How does a small helical protein grip a surface where carboxylates sit among aromatic rings? Acidic groups are costly to pull out of water, while rings generally benefit from being covered. That is the problem at this site on a DUF861 domain-containing protein from Gammaproteobacteria. All structures and binding effects here are computed, not measured.

Target: MRKAIVAALVFGVTFACSAAEHPVLMRGALLNGEIFADPRAESLDETSASGTVGARDLVVHESDDGCLQTGVYETGRNRYQVDEPYEHDEFMYFLQGGVTLSSGDGTVIEAVAGDGVLVPKGWTGTWDSAGYRKLYVIYDCPD

Starting minibinder: NEEEEFKELMKEFRELAEKKLEELEDEEERKKVEKYTRLANYLGPPHHKSVKRLKKYLEKLKKV

Each step mutates the incumbent, meaning the best design so far, and mutations carry forward only where stated.

## Step 1: Arg38

Arg38 to Trp is predicted to be very damaging. From binder helix 2, the arginine hydrogen-bonds to the target's Asp65 backbone and rests against Cys67. The variant cannot be placed reliably, perhaps because a rigid indole cannot follow arginine's path.

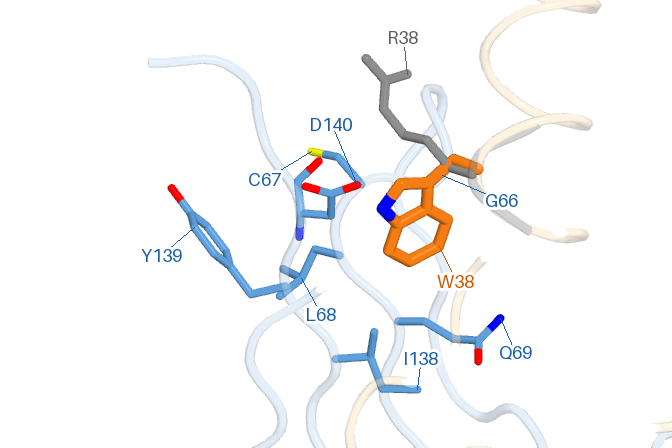
Arg38 to Trp, overlaid on the incumbent's pose, with the old side chain gray, the new one orange and target residues, including Gly66 and Cys67, blue. Only one of the repeated predictions is pictured each time, with dashes for its possible hydrogen bonds; some don't hold up in repeat predictions, and the text doesn't count them.

## Step 2: Arg38

With Arg38 to Tyr, computed binding goes down sharply. No convincing complex emerges, which suggests that a smaller ring with a hydroxyl cannot replace the guanidinium at the target's Asp65 loop either.

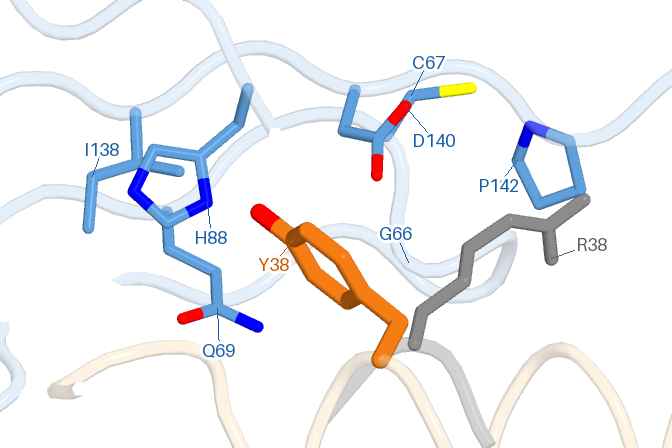
Arg38 to Tyr near target Gly66, Cys67 and Asp140.

## Step 3: Leu39 and Pro45

Leu39 to Ile plus Pro45 to Glu is predicted to be harmful. The helix 2 leucine lies against target Glu62, and the loop proline against target Tyr80. The variant's placement is uncertain, and either beta-branching in a helix or the added negative charge could be responsible.

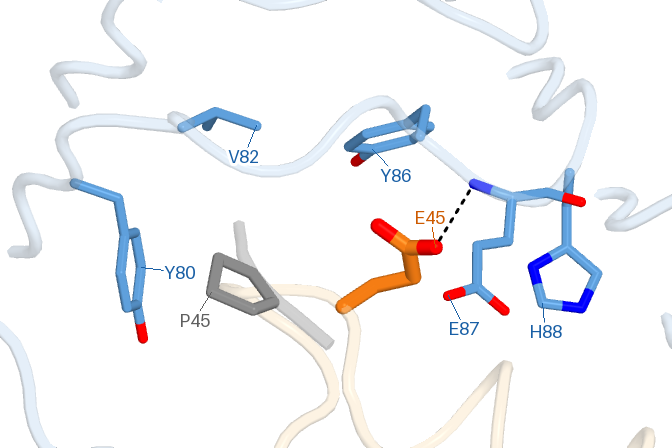
Pro45 to Glu near target Tyr80, Tyr86 and Glu87.

## Step 4: Glu2 and Arg53

Glu2 to Asp with Arg53 to Leu leaves predicted affinity far lower. Glu2 in helix 1 hydrogen-bonds to target Thr47, while Arg53 in helix 3 forms salt bridges with target Glu42 and Asp57. Losing those bridges may explain the unreliable docking, although neither mutation is isolated.

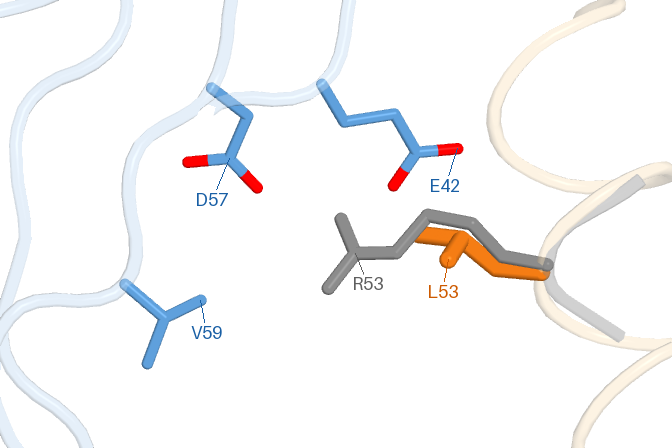
Arg53 to Leu, overlaid on the incumbent's pose, beside target Glu42, Asp57 and Val59.

## Step 5: Arg14

Arg14 to Lys is predicted to be helpful and joins the incumbent. Both side chains reach from helix 1 to form a salt bridge with target Glu87, so the contacts do not explain the gain.

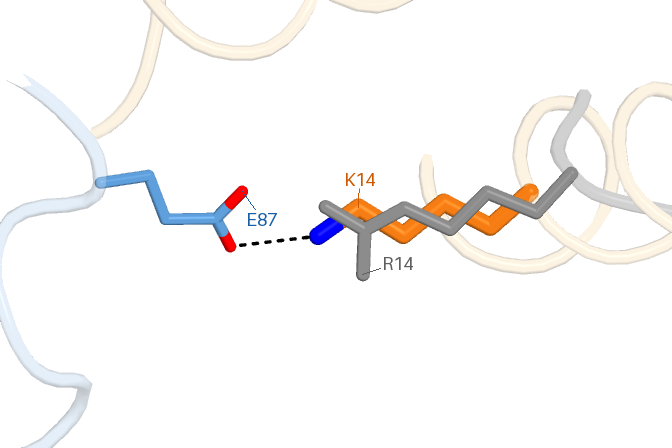
Arg14 to Lys beside target Glu87.

## Step 6: Tyr42

With Tyr42 to Leu, the modelled interface deteriorates badly. On helix 2, leucine still meets target Gln69, His88 and Ile138, but loses contact with Asp140 and the hydrogen bonds to the Gly66 and Cys67 backbone. Binder Arg38 also loses its bond to the target's Asp140 backbone. A new salt bridge from binder Lys56 to target Glu42 apparently cannot compensate.

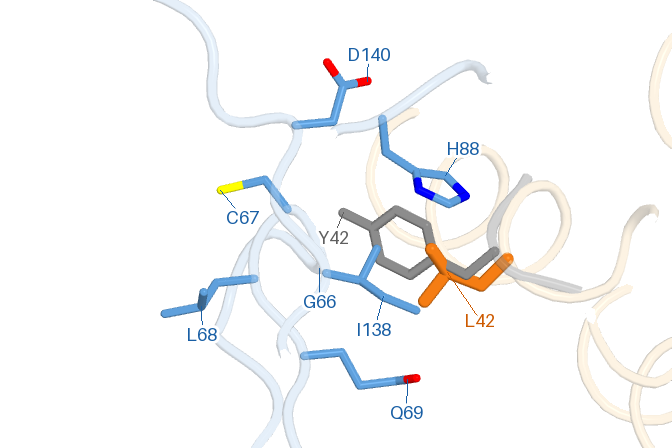
Tyr42 to Leu among target Gly66, Cys67, Gln69, His88 and Ile138.

## Step 7: Lys49

Lys49 to Val is predicted to be tolerated, with no clear gain, and is not kept. This loop position trades a hydrogen bond to the target's Thr47 backbone for contact with Tyr80. Binder Lys35 and Arg38 gain salt bridges while His48 leaves target Asp57, so the changes may cancel.

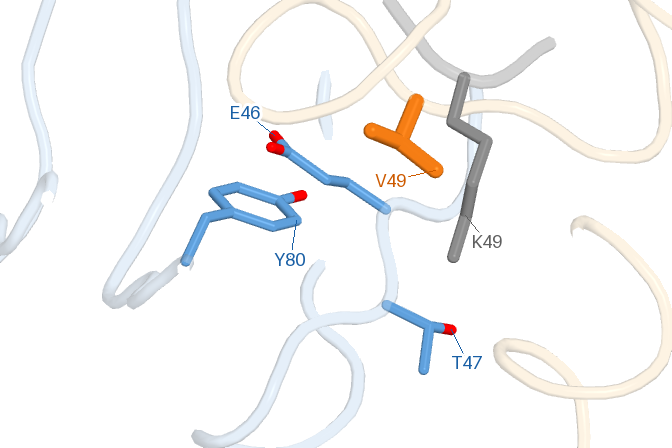
Lys49 to Val near target Glu46, Thr47 and Tyr80.

## Step 8: Arg38 and Arg53

Arg38 to Ser together with Arg53 to Ala sends computed binding steeply down, with no dependable bound arrangement. The short replacements presumably lack the reach and charge to engage the target's Asp65 and Asp140 backbone or its Glu42 and Asp57 carboxylates.

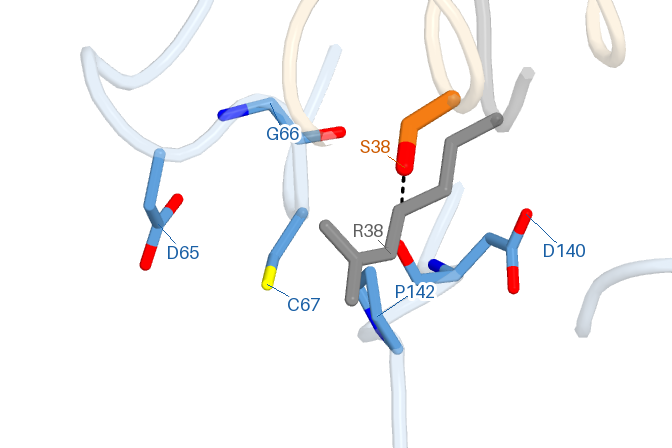
Arg38 to Ser near target Asp65, Cys67 and Asp140.

## Step 9: Lys49

Lys49 to Leu leaves predicted affinity about level, and the incumbent stands. Leucine gives up the backbone hydrogen bond and merely brushes target Leu44 through Thr47. Binder Lys35 gains a salt bridge to target Glu62, possibly helping offset the hydrogen bond lost between binder His48 and target Asp57.

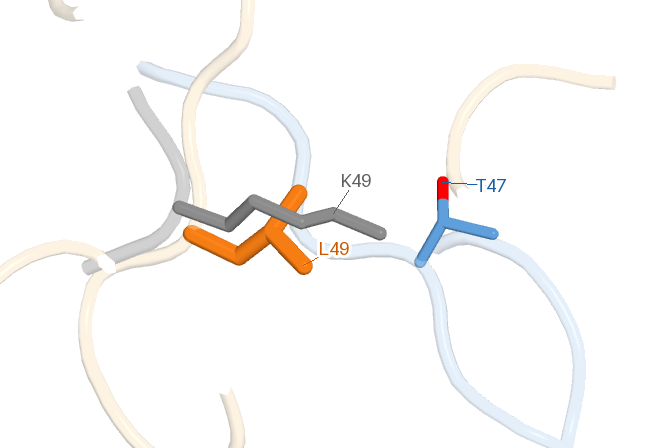
Lys49 to Leu beside target Thr47.

## Step 10: Tyr42 and His47

Tyr42 to Phe plus His47 to Phe is predicted to be severely harmful. The pair removes the hydroxyl that bonds to the target's Gly66 and Cys67 backbone, and the loop imidazole that bonds to target Glu90. No trustworthy pose results, and either loss could matter.

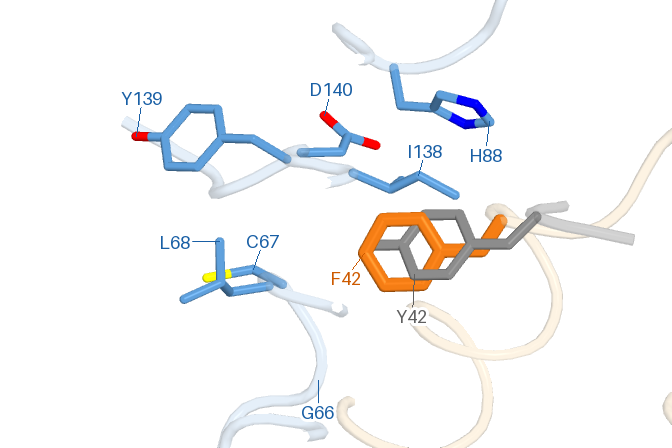
Tyr42 to Phe among target Gly66, Cys67, His88 and Ile138.

## Step 11: Leu39 and His48

After Leu39 to Phe and His48 to Gln, predicted affinity is much lower. The loop histidine hydrogen-bonds to target Asp57 and sits against Tyr73 and Tyr136, whereas glutamine only grazes Tyr136. Phenylalanine keeps target Glu62 and adds Gly66, but binder Lys35 and Arg38 lose contacts with that same target loop, hinting at crowding.

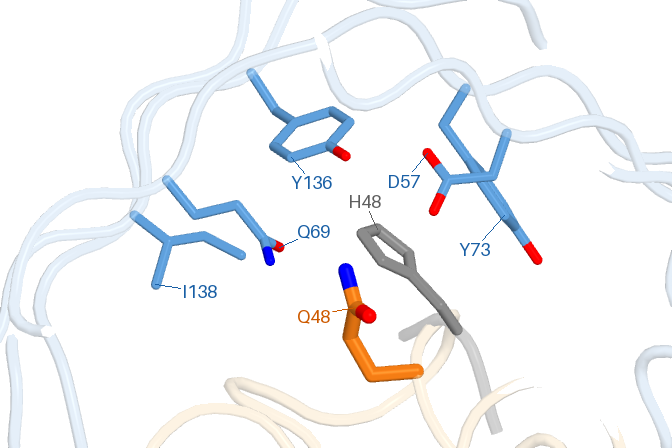
His48 to Gln near target Asp57, Tyr73 and Tyr136.

## Step 12: Lys49

Lys49 to Glu is predicted to be highly damaging. Lysine's bond to the target's Thr47 backbone looks dispensable, since valine and leucine are tolerated. The failure to dock convincingly more likely reflects repulsion from target acids such as Glu42.

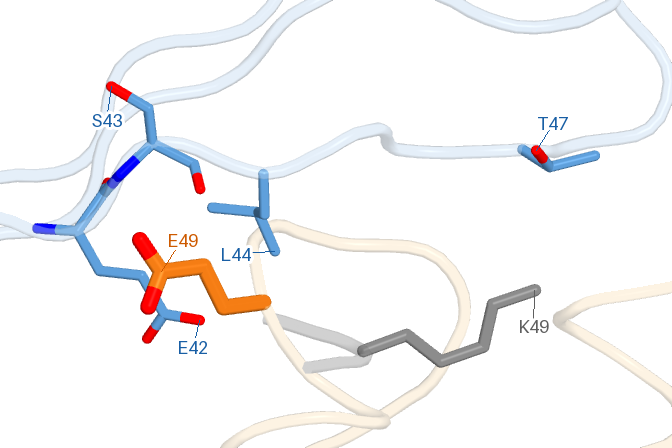
Lys49 to Glu, overlaid on the incumbent's pose, near target Glu42, Leu44 and Thr47.

## Step 13: Arg38 and Tyr57

Combining Arg38 to Gln with Tyr57 to His drives computed binding far down and leaves the pose unresolved. Tyr57 on helix 3 hardly reaches target Glu62, so suspicion falls on losing the arginine's backbone hydrogen bonds, though the pairing prevents a firm assignment.

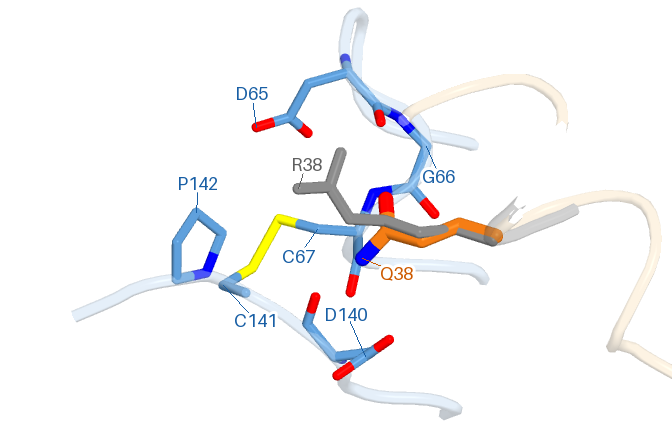
Arg38 to Gln, overlaid on the incumbent's pose, near target Asp65, Cys67 and Asp140.

## Step 14: Lys35

Lys35 to Glu makes predicted affinity far lower. This helix 2 lysine lies along target Asp64 and Asp65 and hydrogen-bonds to the Asp64 backbone. A carboxylate there probably repels both, and no reliable complex appears.

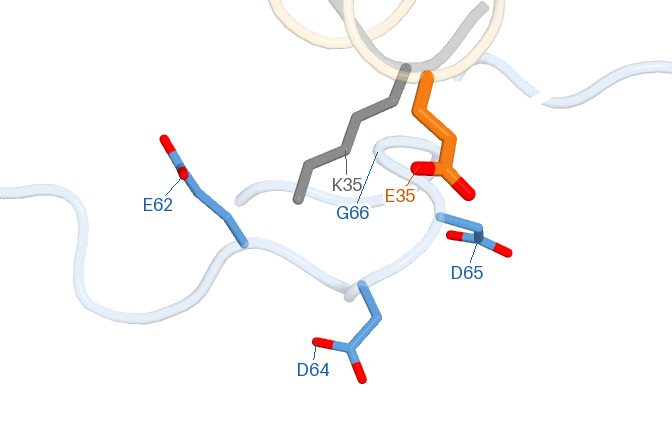
Lys35 to Glu near target Glu62, Asp64 and Asp65.

## Step 15: Glu2 and His48

With Glu2 to Lys and His48 to Gly, the modelled interface improves, and both mutations are kept. Lys2 removes a like-charge approach to target Asp45 while scarcely touching it. Gly48 gives up histidine's contacts but hydrogen-bonds through its backbone to target Tyr73, and binder His47 settles against target Tyr73 and Tyr136. Charge relief, loop repacking or both may contribute.

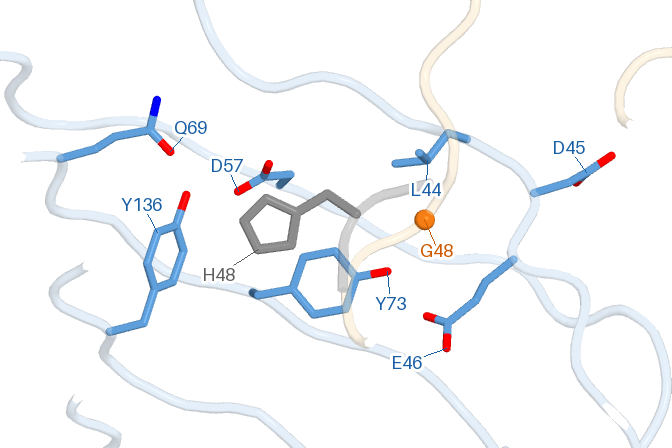
His48 to Gly near target Asp57, Tyr73 and Tyr136.

## Step 16: Lys32, Pro45, Leu54 and Lys63

Lys32 to Glu, Pro45 to Gly, Leu54 to Ile and Lys63 to Glu are jointly predicted to be advantageous, and all enter the incumbent. Gly45 has less contact with target Tyr80 than proline does, and the three helical positions make no persistent target contact before or after. The contacts leave this gain unexplained.

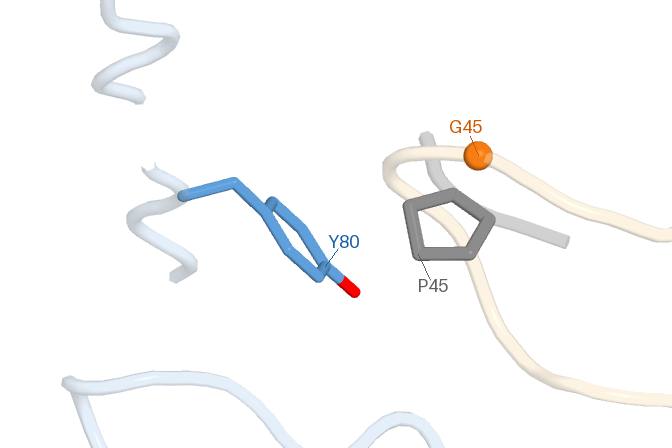
Pro45 to Gly beside target Tyr80.

## Step 17: Pro46

With Pro46 to Met, computed binding goes down. The loop proline nestles among target Tyr80, Val82, Tyr86 and Trp127, and methionine retains the aromatics but loses Val82. A compact ring may fit this patch better while also restraining the loop.

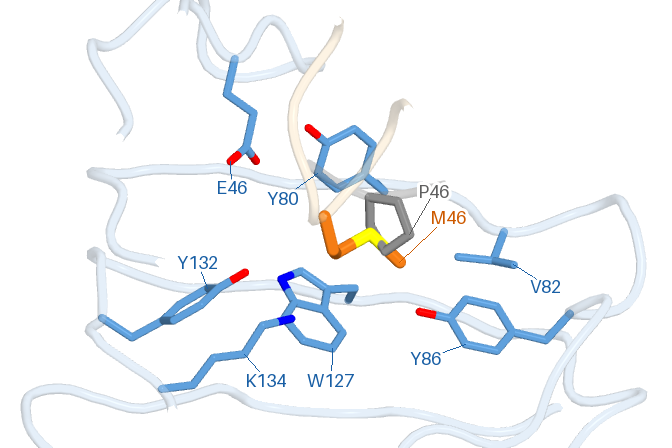
Pro46 to Met among target Tyr80, Val82, Tyr86 and Trp127.

## Step 18: Glu3, Lys35, Arg38 and Lys52

Glu3 to Asn, Lys35 to Asn, Arg38 to His and Lys52 to Arg are together predicted to be very harmful. Binder Glu3 and Lys52 touch target Thr47 and Glu42 respectively, while Lys35 and Arg38 hold the target loop from Asp64 to Cys67. The variant has no credible placement, plausibly because it loses positive charge and reach at that loop.

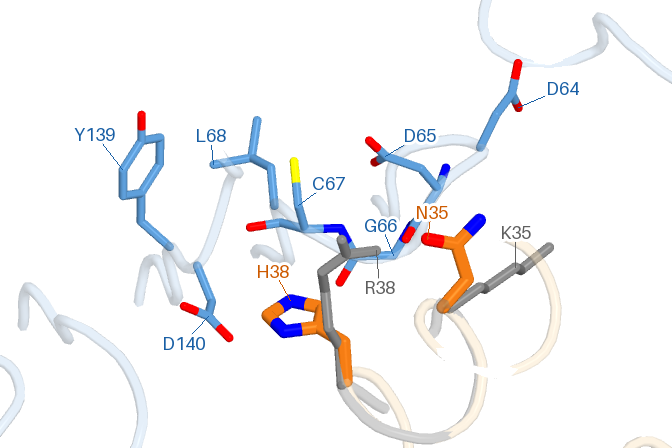
Arg38 to His and Lys35 to Asn, overlaid on the incumbent's pose, near target Asp64, Asp65 and Asp140.

## The resulting design

The best design combines steps 5, 15 and 16. Its predicted affinity is far higher than the starting design's, and its interface is modelled with confidence.

Final sequence: NKEEEFKELMKEFKELAEKKLEELEDEEERKEVEKYTRLANYLGGPHGKSVKRIKKYLEKLKEV

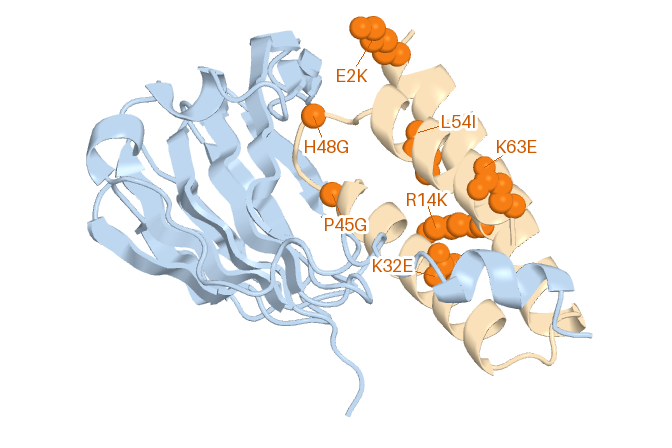
The final complex, with the target pale blue, the binder pale orange and side chains that differ from the start as orange spheres.

## What this target wants

The predictions favor a helix 2 that hydrogen-bonds to the backbone of the target's Asp64 to Cys67 loop. That means long, positive side chains at binder Lys35 and Arg38, and Tyr42 supplying both a ring and a hydroxyl. Binder Leu39 rests beside them, and Asn41 bonds to target Glu87.

In the binder loop, the favored arrangement is compact Pro46 in the aromatic patch, with His47 and Gly48 against target Tyr73. On helix 3, Arg53 pairs with target Glu42 and Asp57. Support for positions 47, 48 and 53 comes only from contacts and combined mutations.

The predictions argue against acids at binder positions 35 and 49, aromatics at 38, leucine at 42 and methionine at 46. Charge appears to matter locally: position 49 accepts valine or leucine, and the best design carries new glutamates at 32 and 63, where neither steadily touches the target.